# A nanobody interface on the UPF0102 protein DD619_00175

This site asks a binder to handle two kinds of chemistry at once: a helix with nonpolar side chains to cover, and a neighbouring strand whose backbone needs hydrogen-bond partners, both bordered by basic residues. The target is the UPF0102 protein DD619_00175 from Alphaproteobacteria, and the binder is a 123-residue nanobody. All structures and binding effects described here are computed, and none is measured.

Target sequence: MNNYHSGKWAEFLARMYLRLHGYRIIAKNITVGRGTTAGEIDIIACRHKCLVFAEVKKRRTLDEAAYAITRKQQLRLIKGAEVFAGSHPEYKNYDLRFDAILVRLPFTVKHLPNAWTA

Starting nanobody: QVQLQESGGGLVQAGGSLRLTCALSERTFGLEYMGWFRQPPGKEREFVASLYYSSGITHYTDSVKGRFTISRDNAENTLYLQMNSLKTEDTAVYYCAALFRSPGDPNEYELYWGQGTQVTVSS

Here is the predicted structure of the unmutated complex.
Amino acid sequence: MNNYHSGKWAEFLARMYLRLHGYRIIAKNITVGRGTTAGEIDIIACRHKCLVFAEVKKRRTLDEAAYAITRKQQLRLIKGAEVFAGSHPEYKNYDLRFDAILVRLPFTVKHLPNAWTA
Amino acid sequence: QVQLQESGGGLVQAGGSLRLTCALSERTFGLEYMGWFRQPPGKEREFVASLYYSSGITHYTDSVKGRFTISRDNAENTLYLQMNSLKTEDTAVYYCAALFRSPGDPNEYELYWGQGTQVTVSS
């Protein structure tokens, strides 16, 4: 599988993992905001009054989990989450959560709930 | 090694029914979910239905609610998808999937797929 297909496959596996666990996928590969303030979010999902903003990382080994998402990326995701929540009042009473989903092809997923905080 | 084999696909007229079967070749510790996905021509593989093994809770995508039923036979370790009132937009390759928790790591899972079975609904 070439790099383009393997990247799309990793994101697909992450979404299917979440769907099998009962999450509803709200959005995928979404940009929120405009211009230089735009935030990019890999997955927005929800379950049990929790709105989850997840970053998907494809890795050869799963021991890279702690260093896969930089503080700069975390702040970008937090900013995107603020914009999204501000434009969707239906989620105003939801808890917000930032997750990492690590994928080692062809079939392994490691889900790190609460991987970072604002 | 975990293997999944789908069967029961075929050609059917709109309004008809088919029953898909997915056989899990070996019971393994850690089975948490099974489900059905489909890939329509020229589109991404999409979620159809899932079953959580511990509680029996099911979920369906909106377009199949009331028409499709996911179920299992514990004695034969088999997952089913009963598809009624079929429409031409249900035409796809249907894939069975199983999600296992990895031994020794509570946050790690393995997602396995079958090879797929073709369903074609003609008008």

Numbering is sequential along each chain and follows no antibody scheme. Initially, the nanobody's framework residues Phe37, Phe47 and Trp113 lie against the target helix, while CDR3 pairs its backbone with target Phe107, Val109 and His111. Each round edits the template, meaning the best design so far, and is compared with it.

## CDR3 along the strand and helix

Round 1, E110Y, leaves predicted binding about the same. The binder's glutamate touches target Phe107, and tyrosine adds Thr108. The broader contact brings no evident benefit, and the template keeps Glu110.

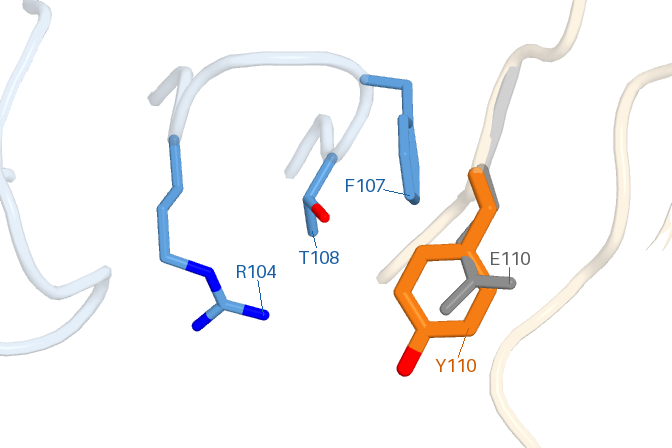
E110Y near target Arg104, Phe107 and Thr108, with the old side chain gray, the new one orange and target residues blue. Throughout, dashed lines are the polar contacts of just the one model drawn; the text counts only contacts that most of the models share.

In round 2, L99Y is predicted to bind worse. The binder's Leu99 rests against target Tyr17, Leu20 and His21, and tyrosine meets the same residues, so the contacts do not explain the loss. A rigid ring may fit less comfortably here, and leucine stays.

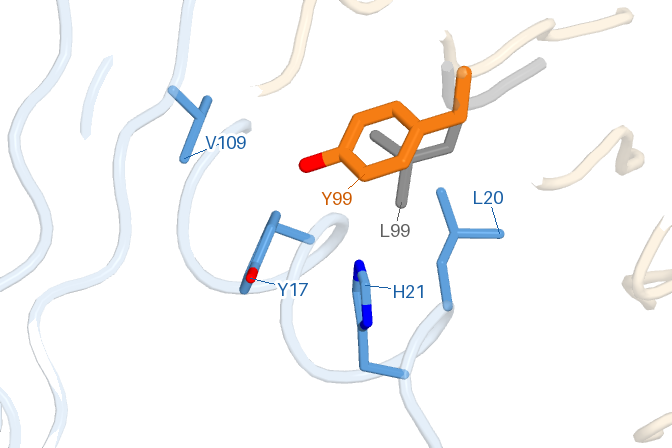
L99Y beside target Tyr17, Leu20, His21 and Val109.

Y109V, in round 3, makes little predicted difference and is not adopted. Valine keeps the contact with target Tyr17 and the backbone hydrogen bond to target Val109, but trades His21 for contact with Val109. The binder's Glu110 also leaves target Phe107. An aromatic ring appears dispensable at position 109.

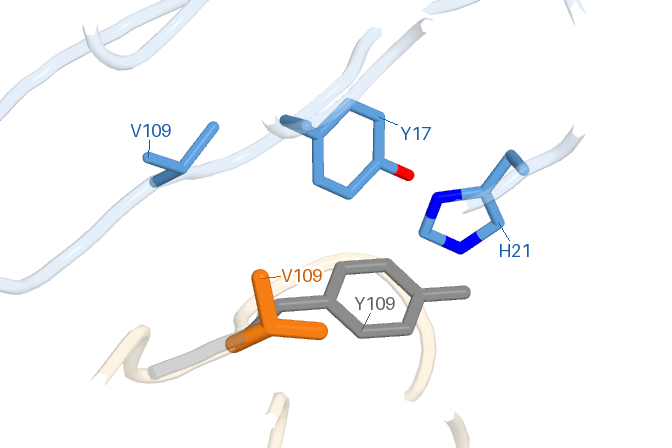
Y109V with target Tyr17, His21 and Val109.

Round 4 brings L99V, which is predicted to bind worse and is dropped. Valine retains target Leu20 but loses Tyr17 and His21, and the salt bridge from binder Glu44 to target Arg15 disappears. The shorter side chain probably cannot span the patch that leucine covers.

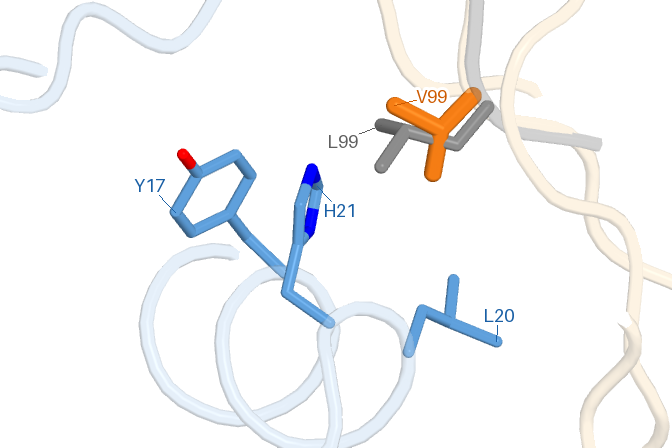
L99V against target Tyr17, Leu20 and His21.

With Y112F in round 5, predicted binding is essentially unchanged. Either ring lies against target Phe107, suggesting that the hydroxyl contributes little. The template keeps Tyr112.

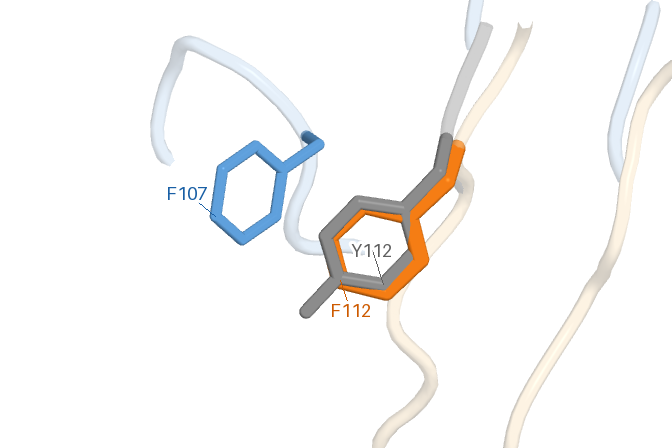
Y112F next to target Phe107.

L99F, in round 6, is predicted to bind far worse and is discarded. Leucine's contacts with the helix give way to a complex that cannot be modelled reliably. Both aromatics thus appear ill suited to this position, although the contacts do not show why phenylalanine fares worse than tyrosine.

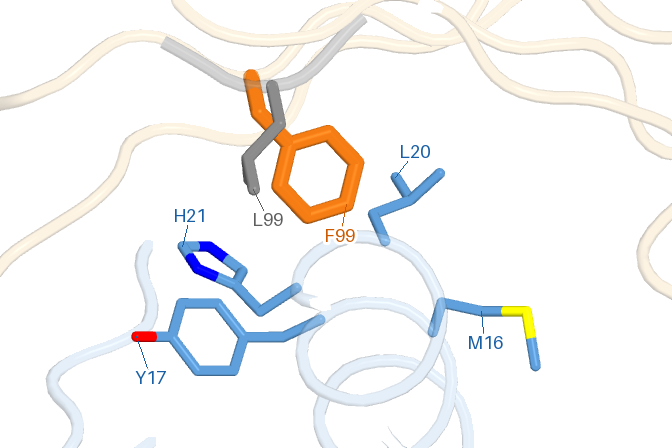
L99F among target Met16, Tyr17, Leu20 and His21.

## Where the helix meets the strand

Round 7 introduces L111S, which is predicted to bind better and becomes the template. The binder's leucine touches target Leu13 and makes a backbone hydrogen bond with target Phe107. Serine gives up Leu13, keeps that bond, and adds one from its hydroxyl to the Phe107 backbone.

Other contacts shift too. Binder Phe37 reaches target Phe12, Leu99 reaches target Met16, and Tyr109 forms a hydrogen bond to target His21, while binder Glu110 and Tyr112 leave target Phe107. The small polar side chain may both secure the strand and let the nanobody settle closer to the helix.

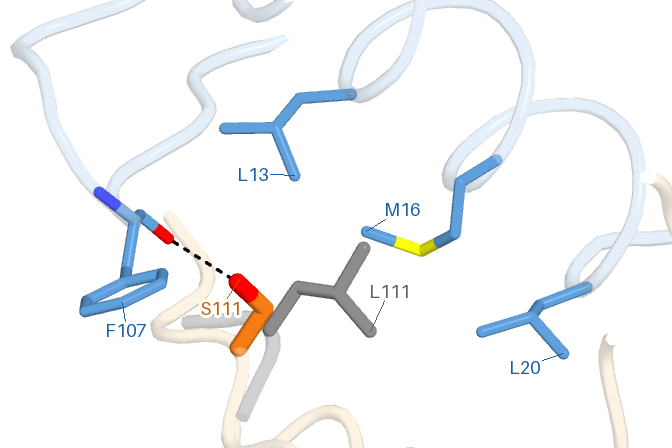
L111S with target Leu13, Met16, Leu20 and Phe107.

In round 8, S111R is predicted to bind far worse, so serine remains. Arginine removes the hydroxyl that bonds to target Phe107, and no dependable binding arrangement emerges. Leucine also lacks that hydroxyl yet is tolerated, so the likelier problem is a long, charged side chain in a confined, largely nonpolar space.

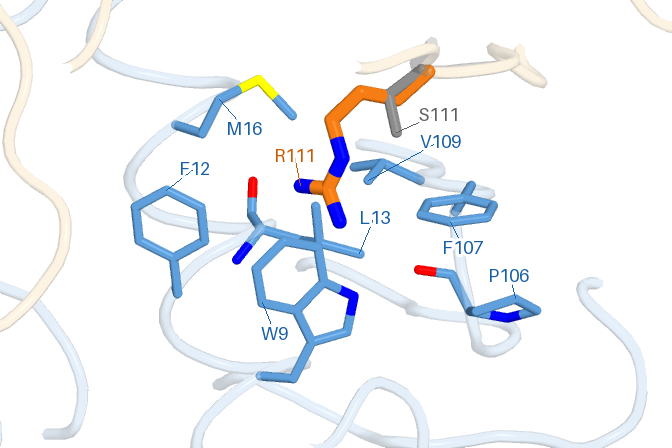
S111R, laid onto the earlier design's pose, among target Trp9, Phe12, Leu13, Met16, Pro106, Phe107 and Val109.

## CDR1 and CDR2 at the end of the helix

S50G, the edit in round 9, is predicted to bind far worse and is rejected. The binder's Ser50 touches target Leu20, whereas the glycine variant has no well-defined placement. Removing the side chain may leave a gap or loosen the base of CDR2.

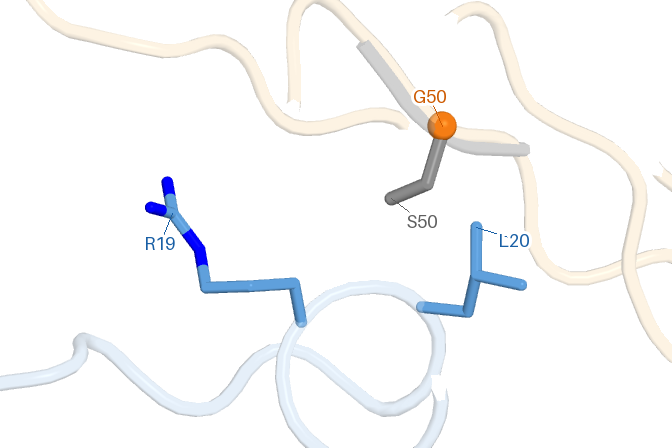
S50G, laid onto the earlier design's pose, near target Arg19 and Leu20.

Round 10 makes E32D, which is predicted to bind better and is carried forward. Neither acid holds a persistent contact with the target, so the contacts leave this gain unexplained. The charge is conserved, and an indirect effect on the shape of CDR1 is one possibility.

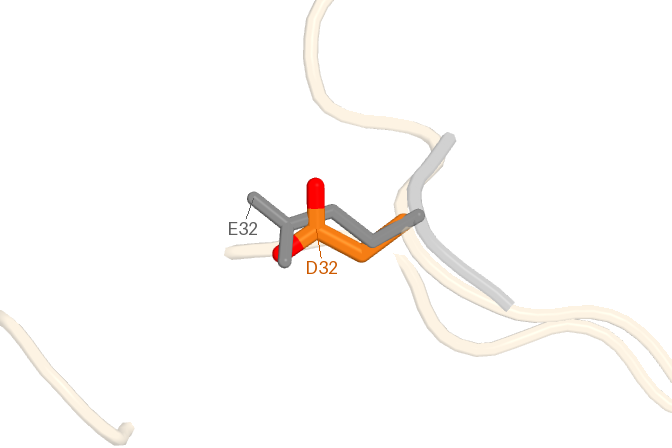
E32D, with no target residue close enough to be drawn.

In round 11, Y33V is predicted to bind better, and it joins the template. Tyrosine covers target Leu20 and His21, while valine touches only Leu20. Around it, binder Asp32 gains a hydrogen bond to target His21, Phe47 reaches target Leu20, and Ser50 bonds to the Leu20 backbone. Removing the ring plausibly lets these neighbours approach the helix end, so a residue can touch less and still improve the fit.

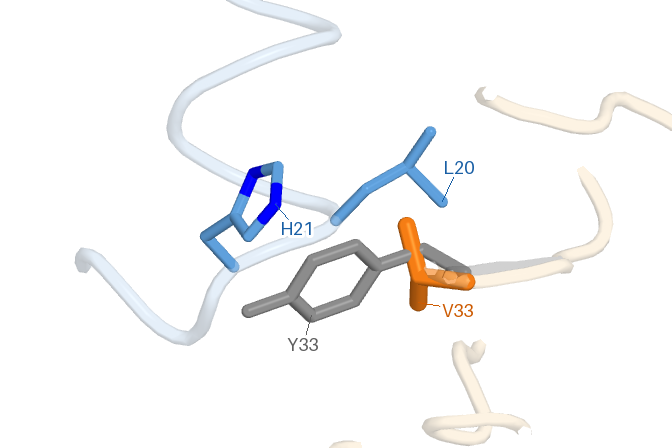
Y33V beside target Leu20 and His21.

## CDR3 around target Tyr17 and Thr108

L99V returns in round 12 and is predicted to bind far worse than the current template. Leucine now contacts target Met16, Tyr17 and Leu20, but valine only grazes Leu20 and His21. Binder Phe37 also loses target Phe12, and Glu110 loses its hydrogen bond and packing with target Thr108. Leucine stays, its reach apparently helping to seat the wider interface.

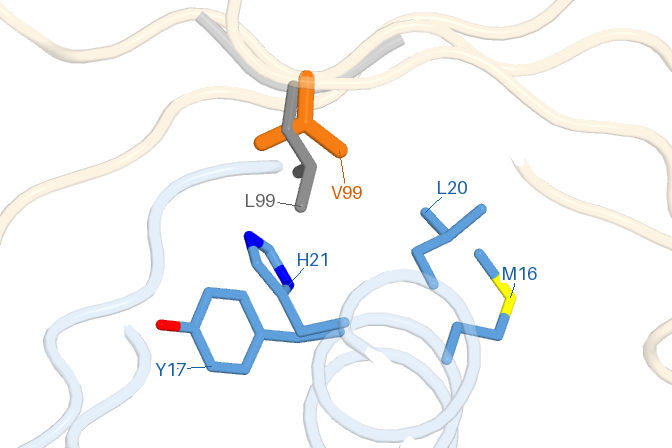
L99V with target Met16, Tyr17, Leu20 and His21.

Round 13, E110T, is predicted to bind about as well as the template and is not retained. Glutamate touches and hydrogen-bonds to target Thr108, whereas threonine merely brushes Phe107 and Thr108. As with tyrosine, this position seems to contribute little through its side chain.

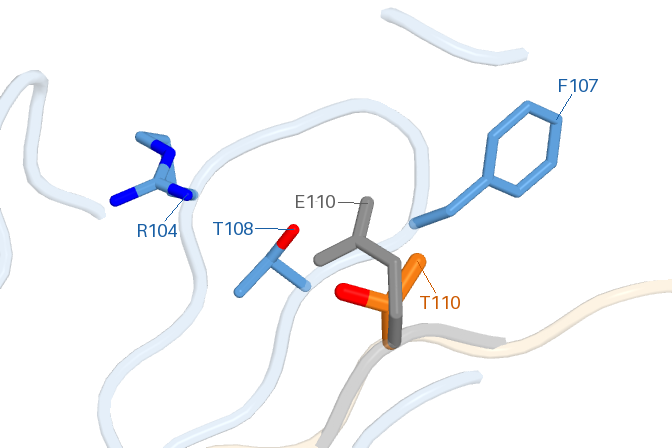
E110T near target Arg104, Phe107 and Thr108.

Y109D, in round 14, is predicted to bind worse and is set aside. Aspartate preserves the Tyr17 contact and the backbone bond to target Val109 but loses target His21. Valine loses His21 without penalty, so the cost more plausibly comes from shielding a short carboxylate from water beside Tyr17.

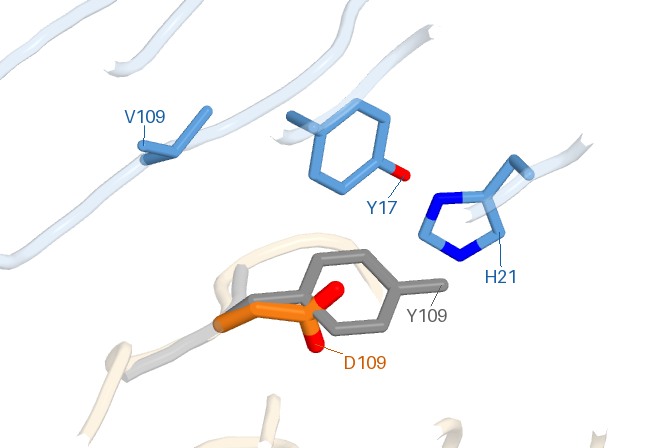
Y109D facing target Tyr17, His21 and Val109.

For Y109R in round 15, predicted binding hardly changes, and Tyr109 stays. Arginine keeps and loses the same contacts as aspartate, so these cannot separate the outcomes. Its longer chain may offer hydrocarbon to target Tyr17 while holding the charge nearer to solvent.

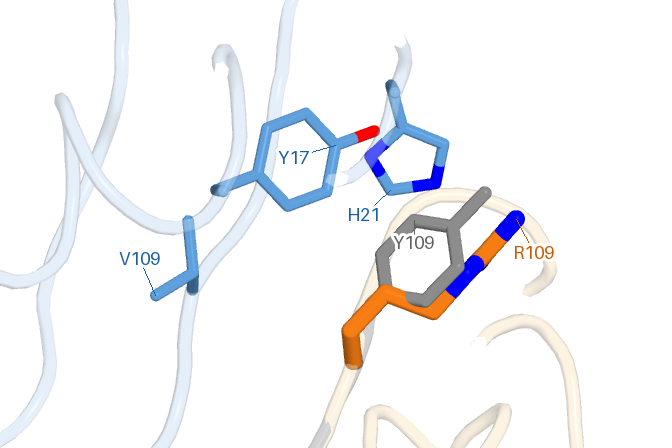
Y109R facing target Tyr17, His21 and Val109.

In round 16, L99D is predicted to bind far worse and is discarded. Leucine's packing against target Met16, Tyr17 and Leu20 is replaced by an uncertain complex. Aspartate probably combines too little reach with the cost of burying a charge.

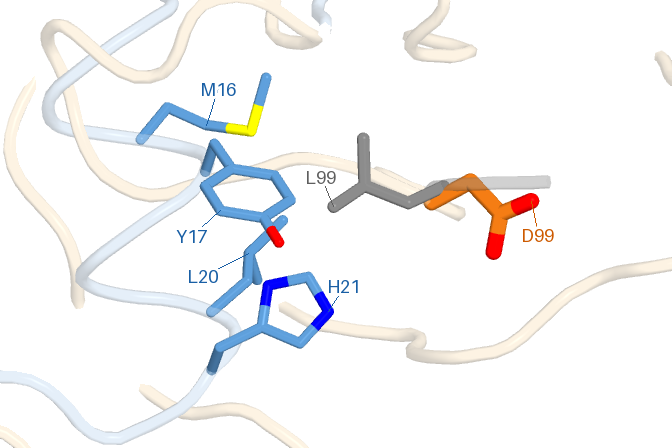
L99D, laid onto the earlier design's pose, among target Met16, Tyr17, Leu20 and His21.

## CDR1 beside target Leu20

G35D, in round 17, is predicted to bind far worse, and glycine is kept. The binder's Gly35 only just reaches target Leu20, and the aspartate variant yields no reliable complex. Even a faint contact can mark a tight space, where an added carboxylate may be both crowded and cut off from water.

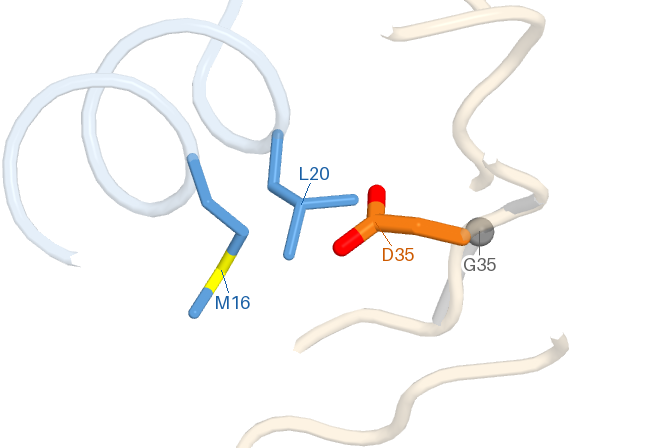
G35D, laid onto the earlier design's pose, near target Met16 and Leu20.

## What the target wants from a binder

The best design overall carries E32D/Y33V/L111S. It is predicted to bind far better than the starting nanobody, and its interface is modelled with confidence.

Final nanobody: QVQLQESGGGLVQAGGSLRLTCALSERTFGLDVMGWFRQPPGKEREFVASLYYSSGITHYTDSVKGRFTISRDNAENTLYLQMNSLKTEDTAVYYCAALFRSPGDPNEYESYWGQGTQVTVSS

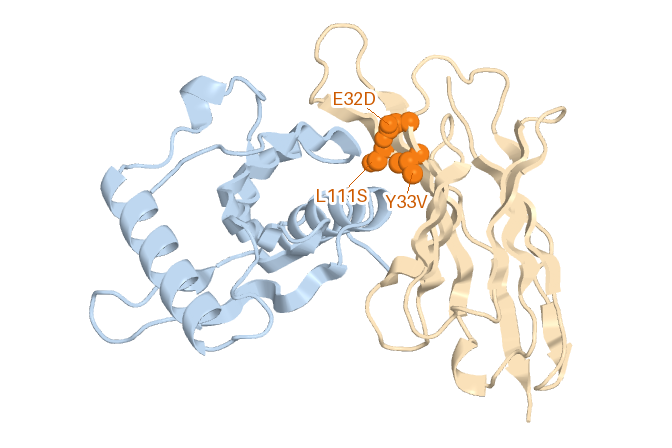
The whole final complex, with the target pale blue, the binder pale orange and side chains that differ from the start as orange spheres.

The predictions favor closely fitted nonpolar cover for the helix. Target Leu20 is central, surrounded by binder Val33, Phe37, Phe47, Ser50 and Leu99, while binder Phe37 and Trp113 cover target Phe12 and Met16. Position 99 prefers leucine to every replacement tried, and position 33 prefers valine to tyrosine. At the helix end, binder Asp32, Ser50 and Tyr52 supply hydrogen bonds to target Leu20 and His21.

Along the strand, the modelled interface relies on backbone pairing through binder positions 107, 109 and 111, with a small hydrogen-bonding serine favored at 111. Side chains at 109, 110 and 112 tolerate some change. Acidic binder residues meet the basic border: Glu44 pairs with target Lys8, Arg15 and Lys28, Asp105 with Lys110, and Glu108 with Arg104, although no edit tests these positions.

The predictions argue against rings or a shorter side chain at binder position 99, aspartate at 35, 99 or 109, arginine at 111, and glycine at 50. They favor side chains sized to the available space, with charges left at the rim.